Student: The target, a DUF664 domain-containing protein from Halobacillus, is: MALIFYEVESEKAFTSKIGELVWMMNHVRSVTVEEVRYLTVEALDQREDGGNSIGALLLHTAAIEYVHQVISFEHRDLNEKEAEQWGAALTLGEDAAEAIHSRPASFYIKQLEDVRSGTLERLKEKGDEWLFEQRTWPNGLVHNPYYLWFHVMEDEINHRGQIRALVRKSKSMN

The starting nanobody, numbered sequentially along its chain, is: QVQLQESGGGLVQAGGSLRLSCAASGNNVFLLLMGWYRQAPGKEREFVAAIWFDGDTNYADSVKGRFTISRDNAKNTVYLQMNSLKPEDTAVYYCASLIDNYWGQGTQVTVSS

Structure prediction before any mutation:
């Protein structure tokens, strides 16, 4: 079992508030990874009543984080290659079921790690003031990067509940 | 290149309903934030509703409770269900991809009293 510490502190490579955000993002991720690290391909592919598999939810988590890199750092929509790569994971449902299966836990964990590495490299370039940079969507809604990166964690925690339910079912079947 | 095509507009009596559709076409298209805007003659284009790829929605106060935006990501299609229509809803309705600023050509909605 990975060693988990329950004291929020600022990660050293970052400014104060960004470092605290990174700590929380990494903690959430470590819990997610420990839930799935030893699952079989069969367990990762299992779906309930046409729902999403654990594998699909893991790749969805990576895709959501990638989208927020594009939005928060680059202020743009996905390009053609990005849409091809991440579209099924973002859509979920039958498209995900057809595209996302037959992969070991190490595949999904690597996708999560590769995306996170890009996030951390970009956050190292920012100061705390960037978190509070006021932005307005074309529809008039005001937001900032702090909300966007909180939402990435919010999404992962939400889907982790779904993952845990599926893990419990796969264990009762094995 | 993304192309947006609205459909479903028309003439309807006050209190009636219409459902607008907006289909996005192009190679490997996935649009993060889609919206509906409207423009009545002599007025500026105004926000109606928006929907994120994950289903989160926002509405103008003037349409809350009467209009519902939804999307089908697999079909790259956004819908606007308009209920309890009023004469002041009369406008050309535009579908838009809001981050990259793509706009459709518009569909006329006319609400008669």
């Amino acid at each position: 079992m990975a060693l988990i510490f329950y004291e929020v502190e600022s990660e050293k490579a970052f400014t104060s508030k960004i470092g605290e955000l990174v700590w929380m993002m990494n903690h959430v991720r470590s819990v997610t990874v420990e839930e799935v690290r030893y699952l079989t391909v069969e367990a990762l592919d299992q779906r309930e009543d046409g729902g999403n598999s654990i594998g699909a939810l893991l790749l969805h988590t990576a895709a959501i984080e990638y989208v927020h890199q594009v939005i928060s750092f680059e202020h743009r929509d996905l390009n053609e290659k990005e849409a091809e790569q991440w579209g099924a994971a973002l859509t979920l449902g039958e498209d995900a079921a057809e595209a996302i299966h037959s992969r070991p836990a190490s595949f999904y964990i690597k996708q999560l790690e590769d995306v996170r590495s890009g996030t951390l490299e970009r956050l190292k370039e920012k100061g705390d003031e960037w978190l509070f940079e006021q932005r307005t969507w074309p529809n008039g809604l005001v937001h900032n990067p702090y909300y966007l990166w909180f939402h990435v964690m919010e999404d992962e925690i939400n889907h982790r509940g779904q993952i845990r339910a599926l893990v419990r079912k796969s264990k009762s079947m094995n | 290149q993304v192309q947006l095509q609205e459909s479903g507009g028309g003439l309807v009596q006050a209190g009636g309903s219409l459902r607008l559709s907006c289909a996005a076409s192009g190679n490997n298209v996935f649009l993060l934030l889609m919206g509906w805007y409207r423009q009545a003659p002599g007025k500026e284009r105004e926000f109606v509703a928006a929907i994120w790829f994950d289903g989160d929605t926002n509405y103008a106060d003037s349409v809350k409770g009467r209009f519902t935006i939804s999307r089908d990501n697999a079909k790259n299609t956004v819908y606007l269900q308009m209920n309890s229509l009023k004469p002041e809803d009369t406008a050309v309705y535009y579908c838009a991809s809001l981050i990259d600023n793509y706009w459709g050509q518009g569909t006329q909605v006319t609400v008669s009293s």

Where do they meet?

Tutor: At the target's helical residues, including Val67, Ile71 and Leu90, its His75–Asn79 loop, and its Trp137–Asn139 stretch. All structures and outcomes here come from computation, not experiment.

Student: In the binder's CDR1, Val29 grazes target Ala83; in CDR3, Ile99 packs against target Arg76 and Asp77. Is Val29Trp+Ile99Lys a weaker or stronger partner?

Tutor: Far weaker, the prediction suggests, with no reliable placement. Tryptophan may be too bulky, or lysine repelled by Arg76.

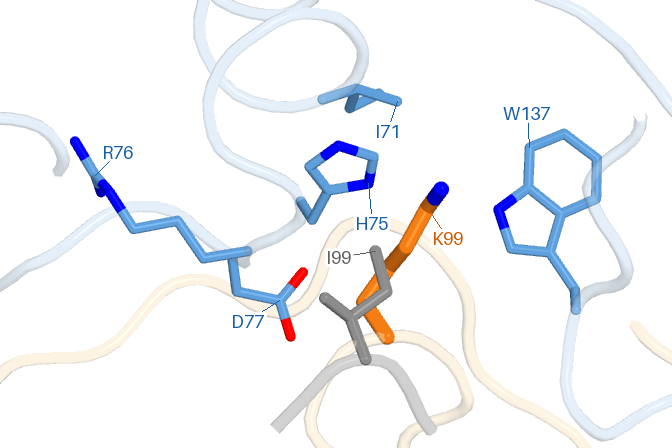
Ile99Lys near target Arg76 and Asp77, with the old side chain gray, the new orange and the target blue. The close-ups each come from a single predicted structure, whose polar contacts are dashed; the text goes by what most predictions agree on, which may be fewer bonds.

Student: Leu32 touches target Val67, Ile71, Asp77 and Leu78; CDR2's Phe53 touches target Ile64, Val67 and Leu90. Does Leu32Val+Phe53Trp make a better binder?

Tutor: No, a much worse one is predicted, without a dependable pose. Both stay hydrophobic, so shape may matter here.

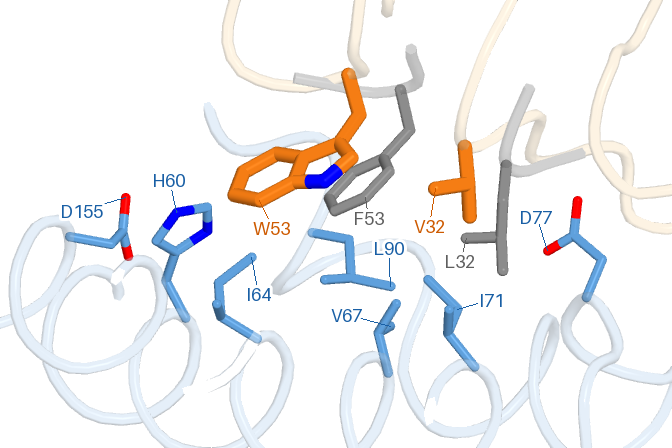
Leu32Val+Phe53Trp among target Ile64, Val67, Ile71 and Leu90.

Student: Val29 skims target Ala83, and CDR3's Leu98 rests on target Pro138. Does Val29Gly+Leu98Phe improve recognition?

Tutor: Yes, predicted recognition improves, and this becomes the parent sequence. Phe98 keeps the Pro138 contact, while the binder's Phe30 gains a backbone-to-backbone hydrogen bond with target Leu78. Glycine may let CDR1 settle closer, though either mutation could contribute.

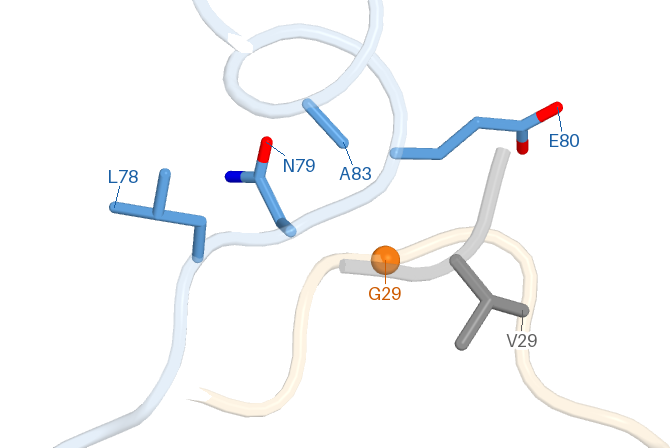
Val29Gly beside target Leu78, Asn79, Glu80 and Ala83.

Student: Phe30 packs on target Leu78, Ala83, Gly87 and Leu90, and CDR2's Trp52 on target Ile71 and Trp137. Would Phe30His+Trp52Ala bind any differently?

Tutor: Yes, far more weakly in the model, with no credible arrangement. Together they probably remove too much hydrophobic surface.

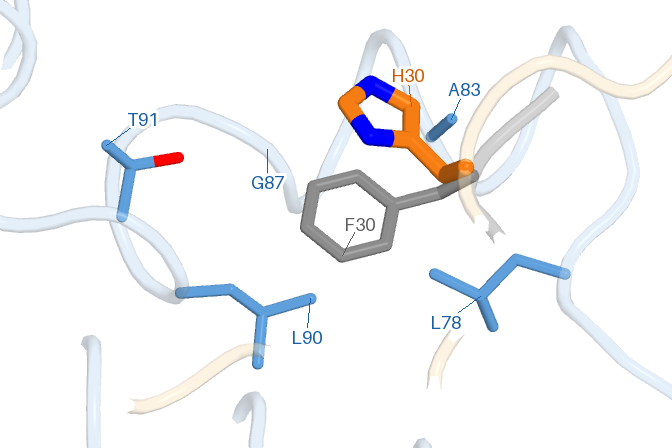
Phe30His near target Leu78, Ala83, Gly87 and Leu90.

Student: CDR2's Asn58 lies against target Leu141. Is Asn58Phe likely to gain or lose affinity?

Tutor: A gain is predicted, so it joins the parent sequence. Phe58 packs on target Trp137, and the binder's Leu33 and Phe47 pick up target Pro138. An aromatic ring plausibly suits these nonpolar rings better than an amide.

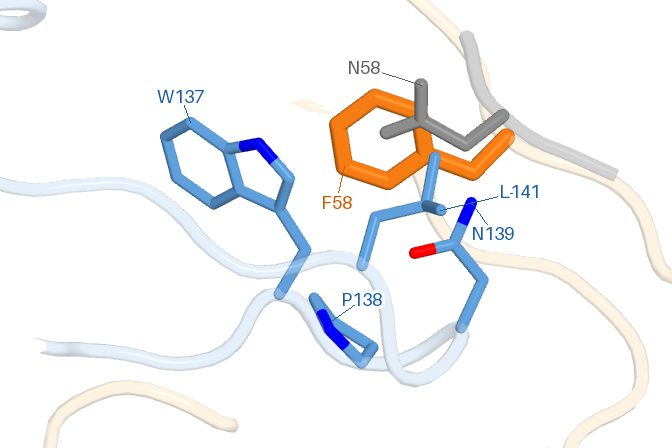
Asn58Phe with target Trp137, Pro138, Asn139 and Leu141.

Student: Trp52 contacts target Ile71 and Trp137, and Ile99 target Arg76 and Asp77. With Trp52Val+Ile99His, does the binder hold on differently?

Tutor: Yes, its modelled hold is much weaker. His99 touches Ile71 and Arg76, but Val52 makes no lasting contact, probably being too short to bridge the gap.

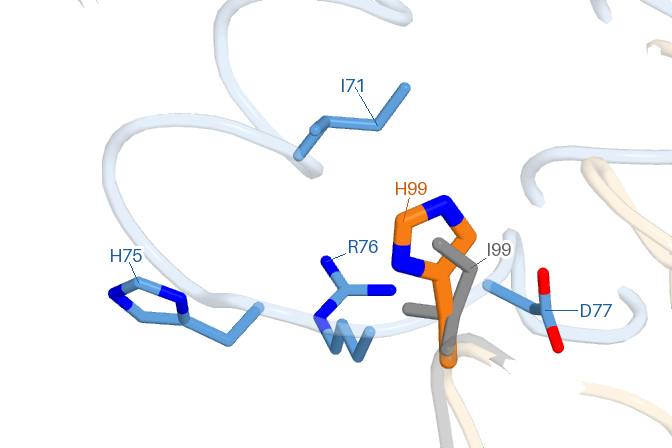
Ile99His near target Ile71, Arg76 and Asp77.

Student: Phe30 covers the target's Leu78–Leu90 patch, and CDR3's Asp100 sits against the like-charged target Asp77. Is Phe30His+Asp100His weaker or stronger?

Tutor: Computed to be far weaker. His100 touches target Arg76 and Asp77. His30 keeps the backbone bond but loses Gly87 and Leu90, suggesting that a smaller, polar ring covers this patch poorly.

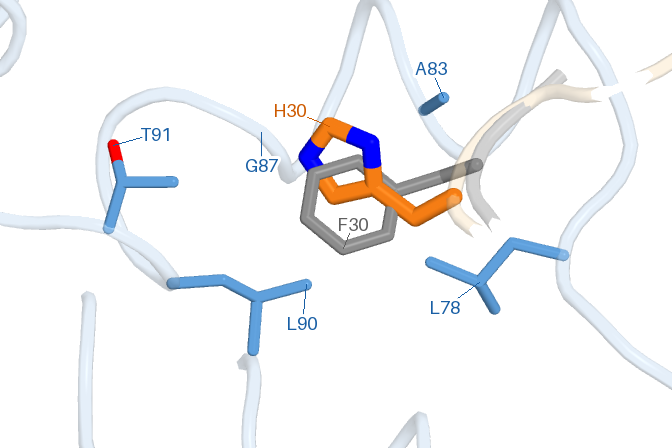
Phe30His beside target Leu78, Ala83, Gly87 and Leu90.

Student: Leu32 packs on target Val67, Ile71 and Asp77, and its backbone hydrogen-bonds to Asp77. Does Leu32Arg make a better binder?

Tutor: No, it is predicted to be far worse, with no trustworthy pose. Despite the nearby acid, a long, charged side chain probably fits badly against Val67 and Ile71.

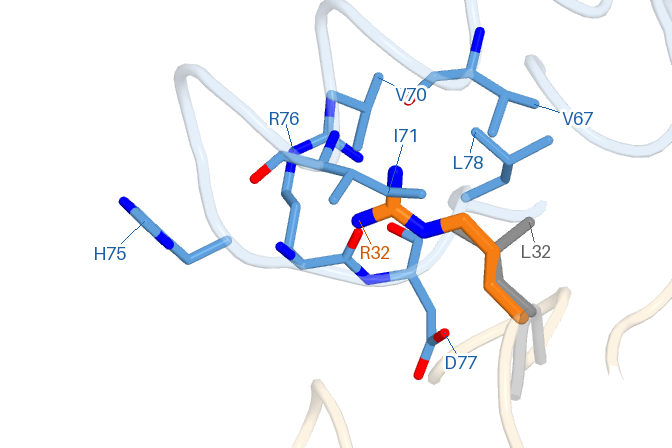
Leu32Arg laid onto the parent's pose, near target Val67, Ile71 and Asp77.

Student: Asp100 still faces target Asp77. Does Asp100Tyr improve recognition?

Tutor: No, modelled recognition worsens sharply. Tyr100 packs on target Arg76 and Asp77. Removing the repulsion is apparently not enough; a ring may suit this spot poorly.

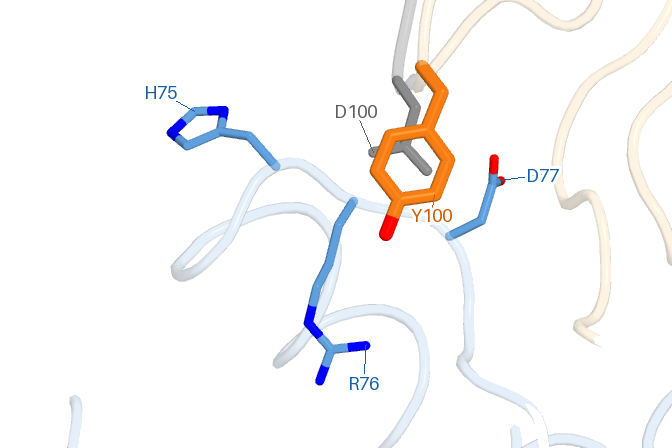
Asp100Tyr near target His75, Arg76 and Asp77.

Student: Ile99 touches target Arg76 and Asp77, and Asp100 touches Asp77. Would Ile99Leu+Asp100Asn bind differently?

Tutor: Yes, more strongly by prediction, making it the parent sequence. Leu99 packs on Arg76, and Asn100 hydrogen-bonds to Asp77's side chain and backbone. A neutral hydrogen-bond donor of aspartate's size likely helps, though leucine may share the credit.

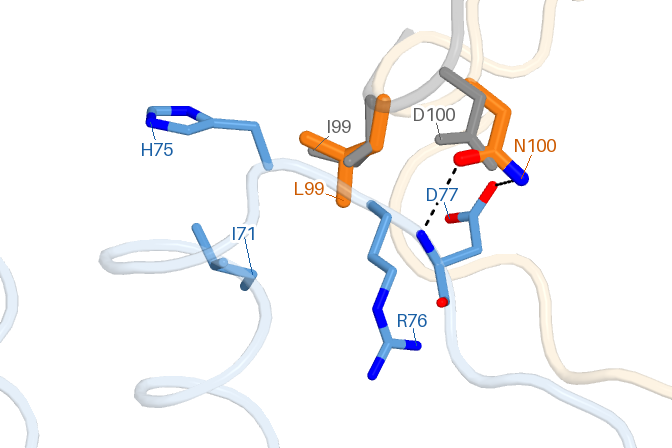
Ile99Leu+Asp100Asn beside target Arg76 and Asp77.

Student: In CDR1, Asn28 contacts target Glu80 and Leu33 target Pro138. Should Asn28Asp+Leu33Tyr gain or lose affinity?

Tutor: It is expected to lose affinity. Asp28 puts negative charge beside Glu80, and Tyr33 reaches target Trp137 while the binder's Phe58 loses it. Repulsion or crowding could be responsible.

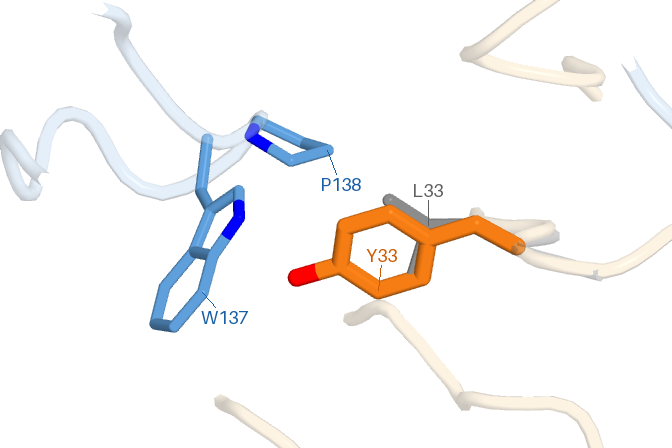
Leu33Tyr with target Trp137 and Pro138.

Student: Leu31 rests on target Asp77, and Leu32 on target Val67, Ile71, Asp77 and Leu78. Does Leu31Asp+Leu32Asn change the hold?

Tutor: Yes, the predicted hold falls steeply, and the placement is uncertain. Asp31 may repel Asp77, while Asn32 would bring a polar group to a greasy surface.

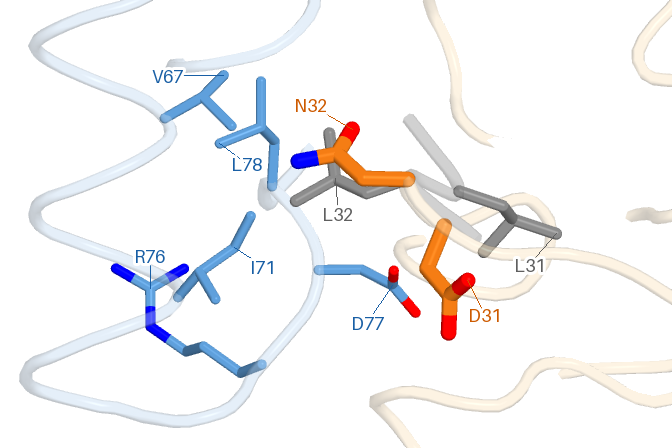
Leu31Asp+Leu32Asn laid onto the parent's pose, near target Val67, Ile71 and Asp77.

Student: Asn28 touches target Glu80, and CDR3's Ser97 hydrogen-bonds to target Asp77. Is Asn28Ala+Ser97Thr weaker or stronger?

Tutor: Stronger, the model indicates, and both enter the parent sequence. Neither new residue does more than brush the target. However, Leu99 adds target His75 and Asp77, and Asn100's backbone now bonds to Asp77, so the benefit may be indirect, through CDR3's positioning.

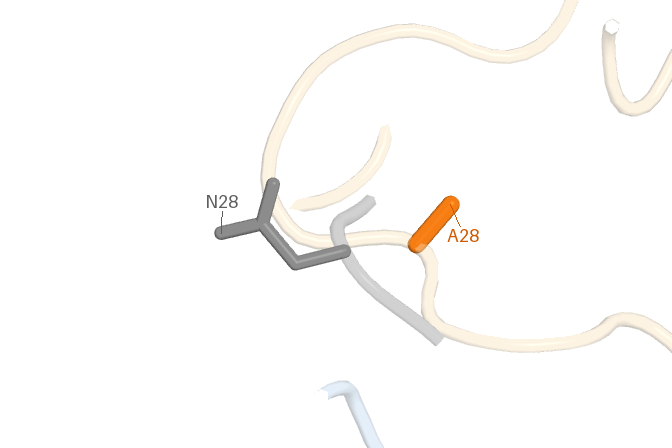
Asn28Ala, with the old binder laid onto the new pose and no target residue near enough to draw.

Student: Leu32 meets target Val67, Ile71 and Asp77; Phe58 meets target Trp137, Pro138 and Asn139. Does Leu32Phe+Phe58Asn make a better binder?

Tutor: No, a far worse one computationally. Phe32 retains Val67, Ile71 and the backbone bond, but Asn58 only skims target Leu141. Undoing the earlier gain at 58 probably contributes.

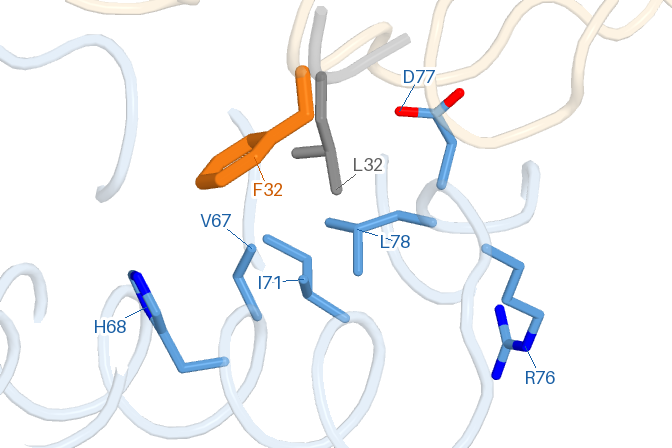
Leu32Phe near target Val67, Ile71 and Asp77.

Student: Phe98 packs on target Pro138, and Asn100 hydrogen-bonds to target Asp77. Does Phe98Tyr+Asn100Met improve recognition?

Tutor: No, predicted recognition is much poorer. Tyr98 adds target Trp137, but Met100 merely rests on Asp77. The lost hydrogen bonds are a likely cost.

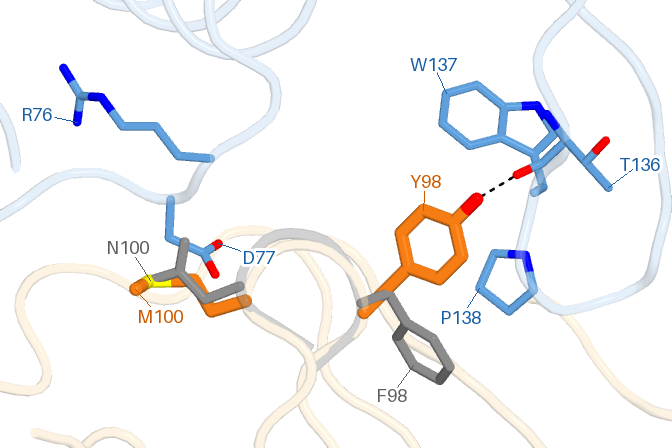
Phe98Tyr+Asn100Met with target Asp77, Trp137 and Pro138.

Student: Leu32 lies on target Val67, Ile71 and Asp77, and Leu33 on target Pro138. Would Leu32Phe+Leu33Phe bind differently?

Tutor: Yes, far more weakly, as modelled. Phe32 adds target Val70 and Leu78, and Phe33 adds target Trp137, yet the binder's Asn27, Phe58 and Asn73 lose contacts. The extra bulk may displace the binder.

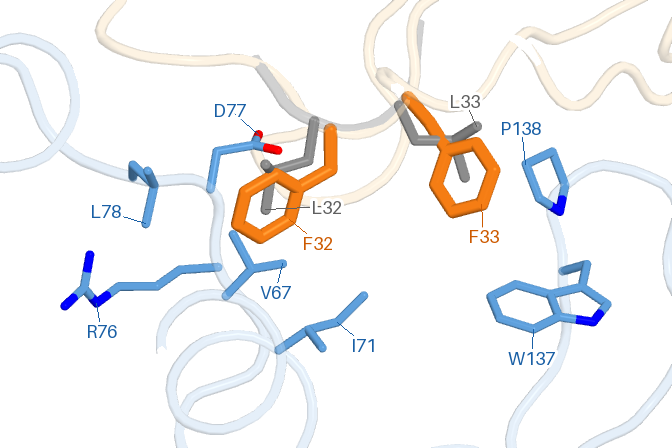
Leu32Phe+Leu33Phe among target Val67, Ile71, Trp137 and Pro138.

Student: Gly29 lightly touches target Leu78–Glu80 and Ala83, while Phe58 covers target Trp137–Asn139. Should Gly29Leu+Phe58Trp gain or lose affinity?

Tutor: A large loss is expected. Leu29 only grazes Ala83, and Trp58 leaves that stretch, just brushing target Leu141. Either may be too large.

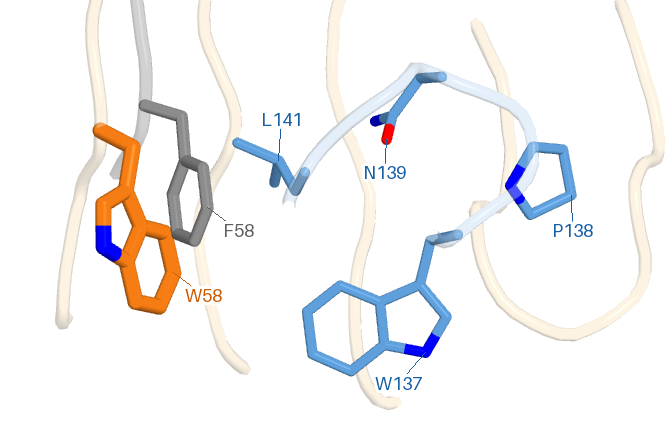
Phe58Trp near target Trp137, Pro138, Asn139 and Leu141.

Student: With Gly29 skimming those same target residues, does Gly29Ala alone change the hold?

Tutor: Yes, the computed hold weakens. Ala29 packs on target Leu78 and Asn79, but hydrogen bonds from Asn73 to target Thr91 and from Asn100 to target Asp77 disappear. Even a methyl seems to shift the fit, consistent with the designs carrying larger residues here.

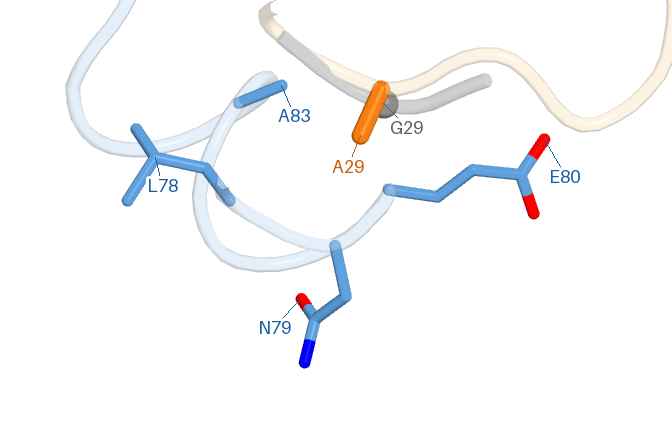
Gly29Ala beside target Leu78, Asn79, Glu80 and Ala83.

Student: Which design comes out best overall?

Tutor: The one carrying Asn28Ala+Val29Gly+Asn58Phe+Ser97Thr+Leu98Phe+Ile99Leu+Asp100Asn, predicted to be far better than the start, with a confidently modelled interface: QVQLQESGGGLVQAGGSLRLSCAASGNAGFLLLMGWYRQAPGKEREFVAAIWFDGDTFYADSVKGRFTISRDNAKNTVYLQMNSLKPEDTAVYYCATFLNNYWGQGTQVTVSS

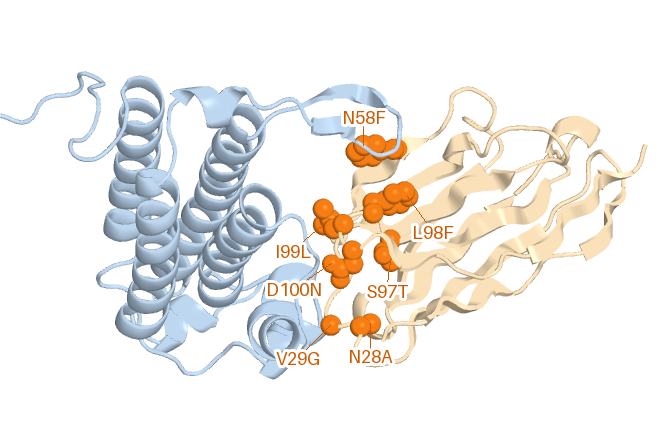
The final complex, target pale blue and binder pale orange, with side chains that differ from the start as orange spheres.

Student: What does this target want from a binder?

Tutor: The predictions favor well-fitted hydrophobic side chains: Phe30, Leu32 and Phe53 on the target's helices, Trp52 bridging its Ile71 and Trp137, and Leu33, Phe58 and Phe98 around its Pro138. At its Arg76–Asp77 loop they favor Leu99 and a small, neutral hydrogen-bond donor at 100, with glycine at 29 beside target Leu78.

They disfavor charge at 32, a ring at 100 and even a methyl at 29. Paired mutations also caution against shrinking Trp52, making Phe30 polar, enlarging 32, 33 or 58, and placing acids near target Asp77 or Glu80. Extra contacts seem to help only when the surrounding fit survives.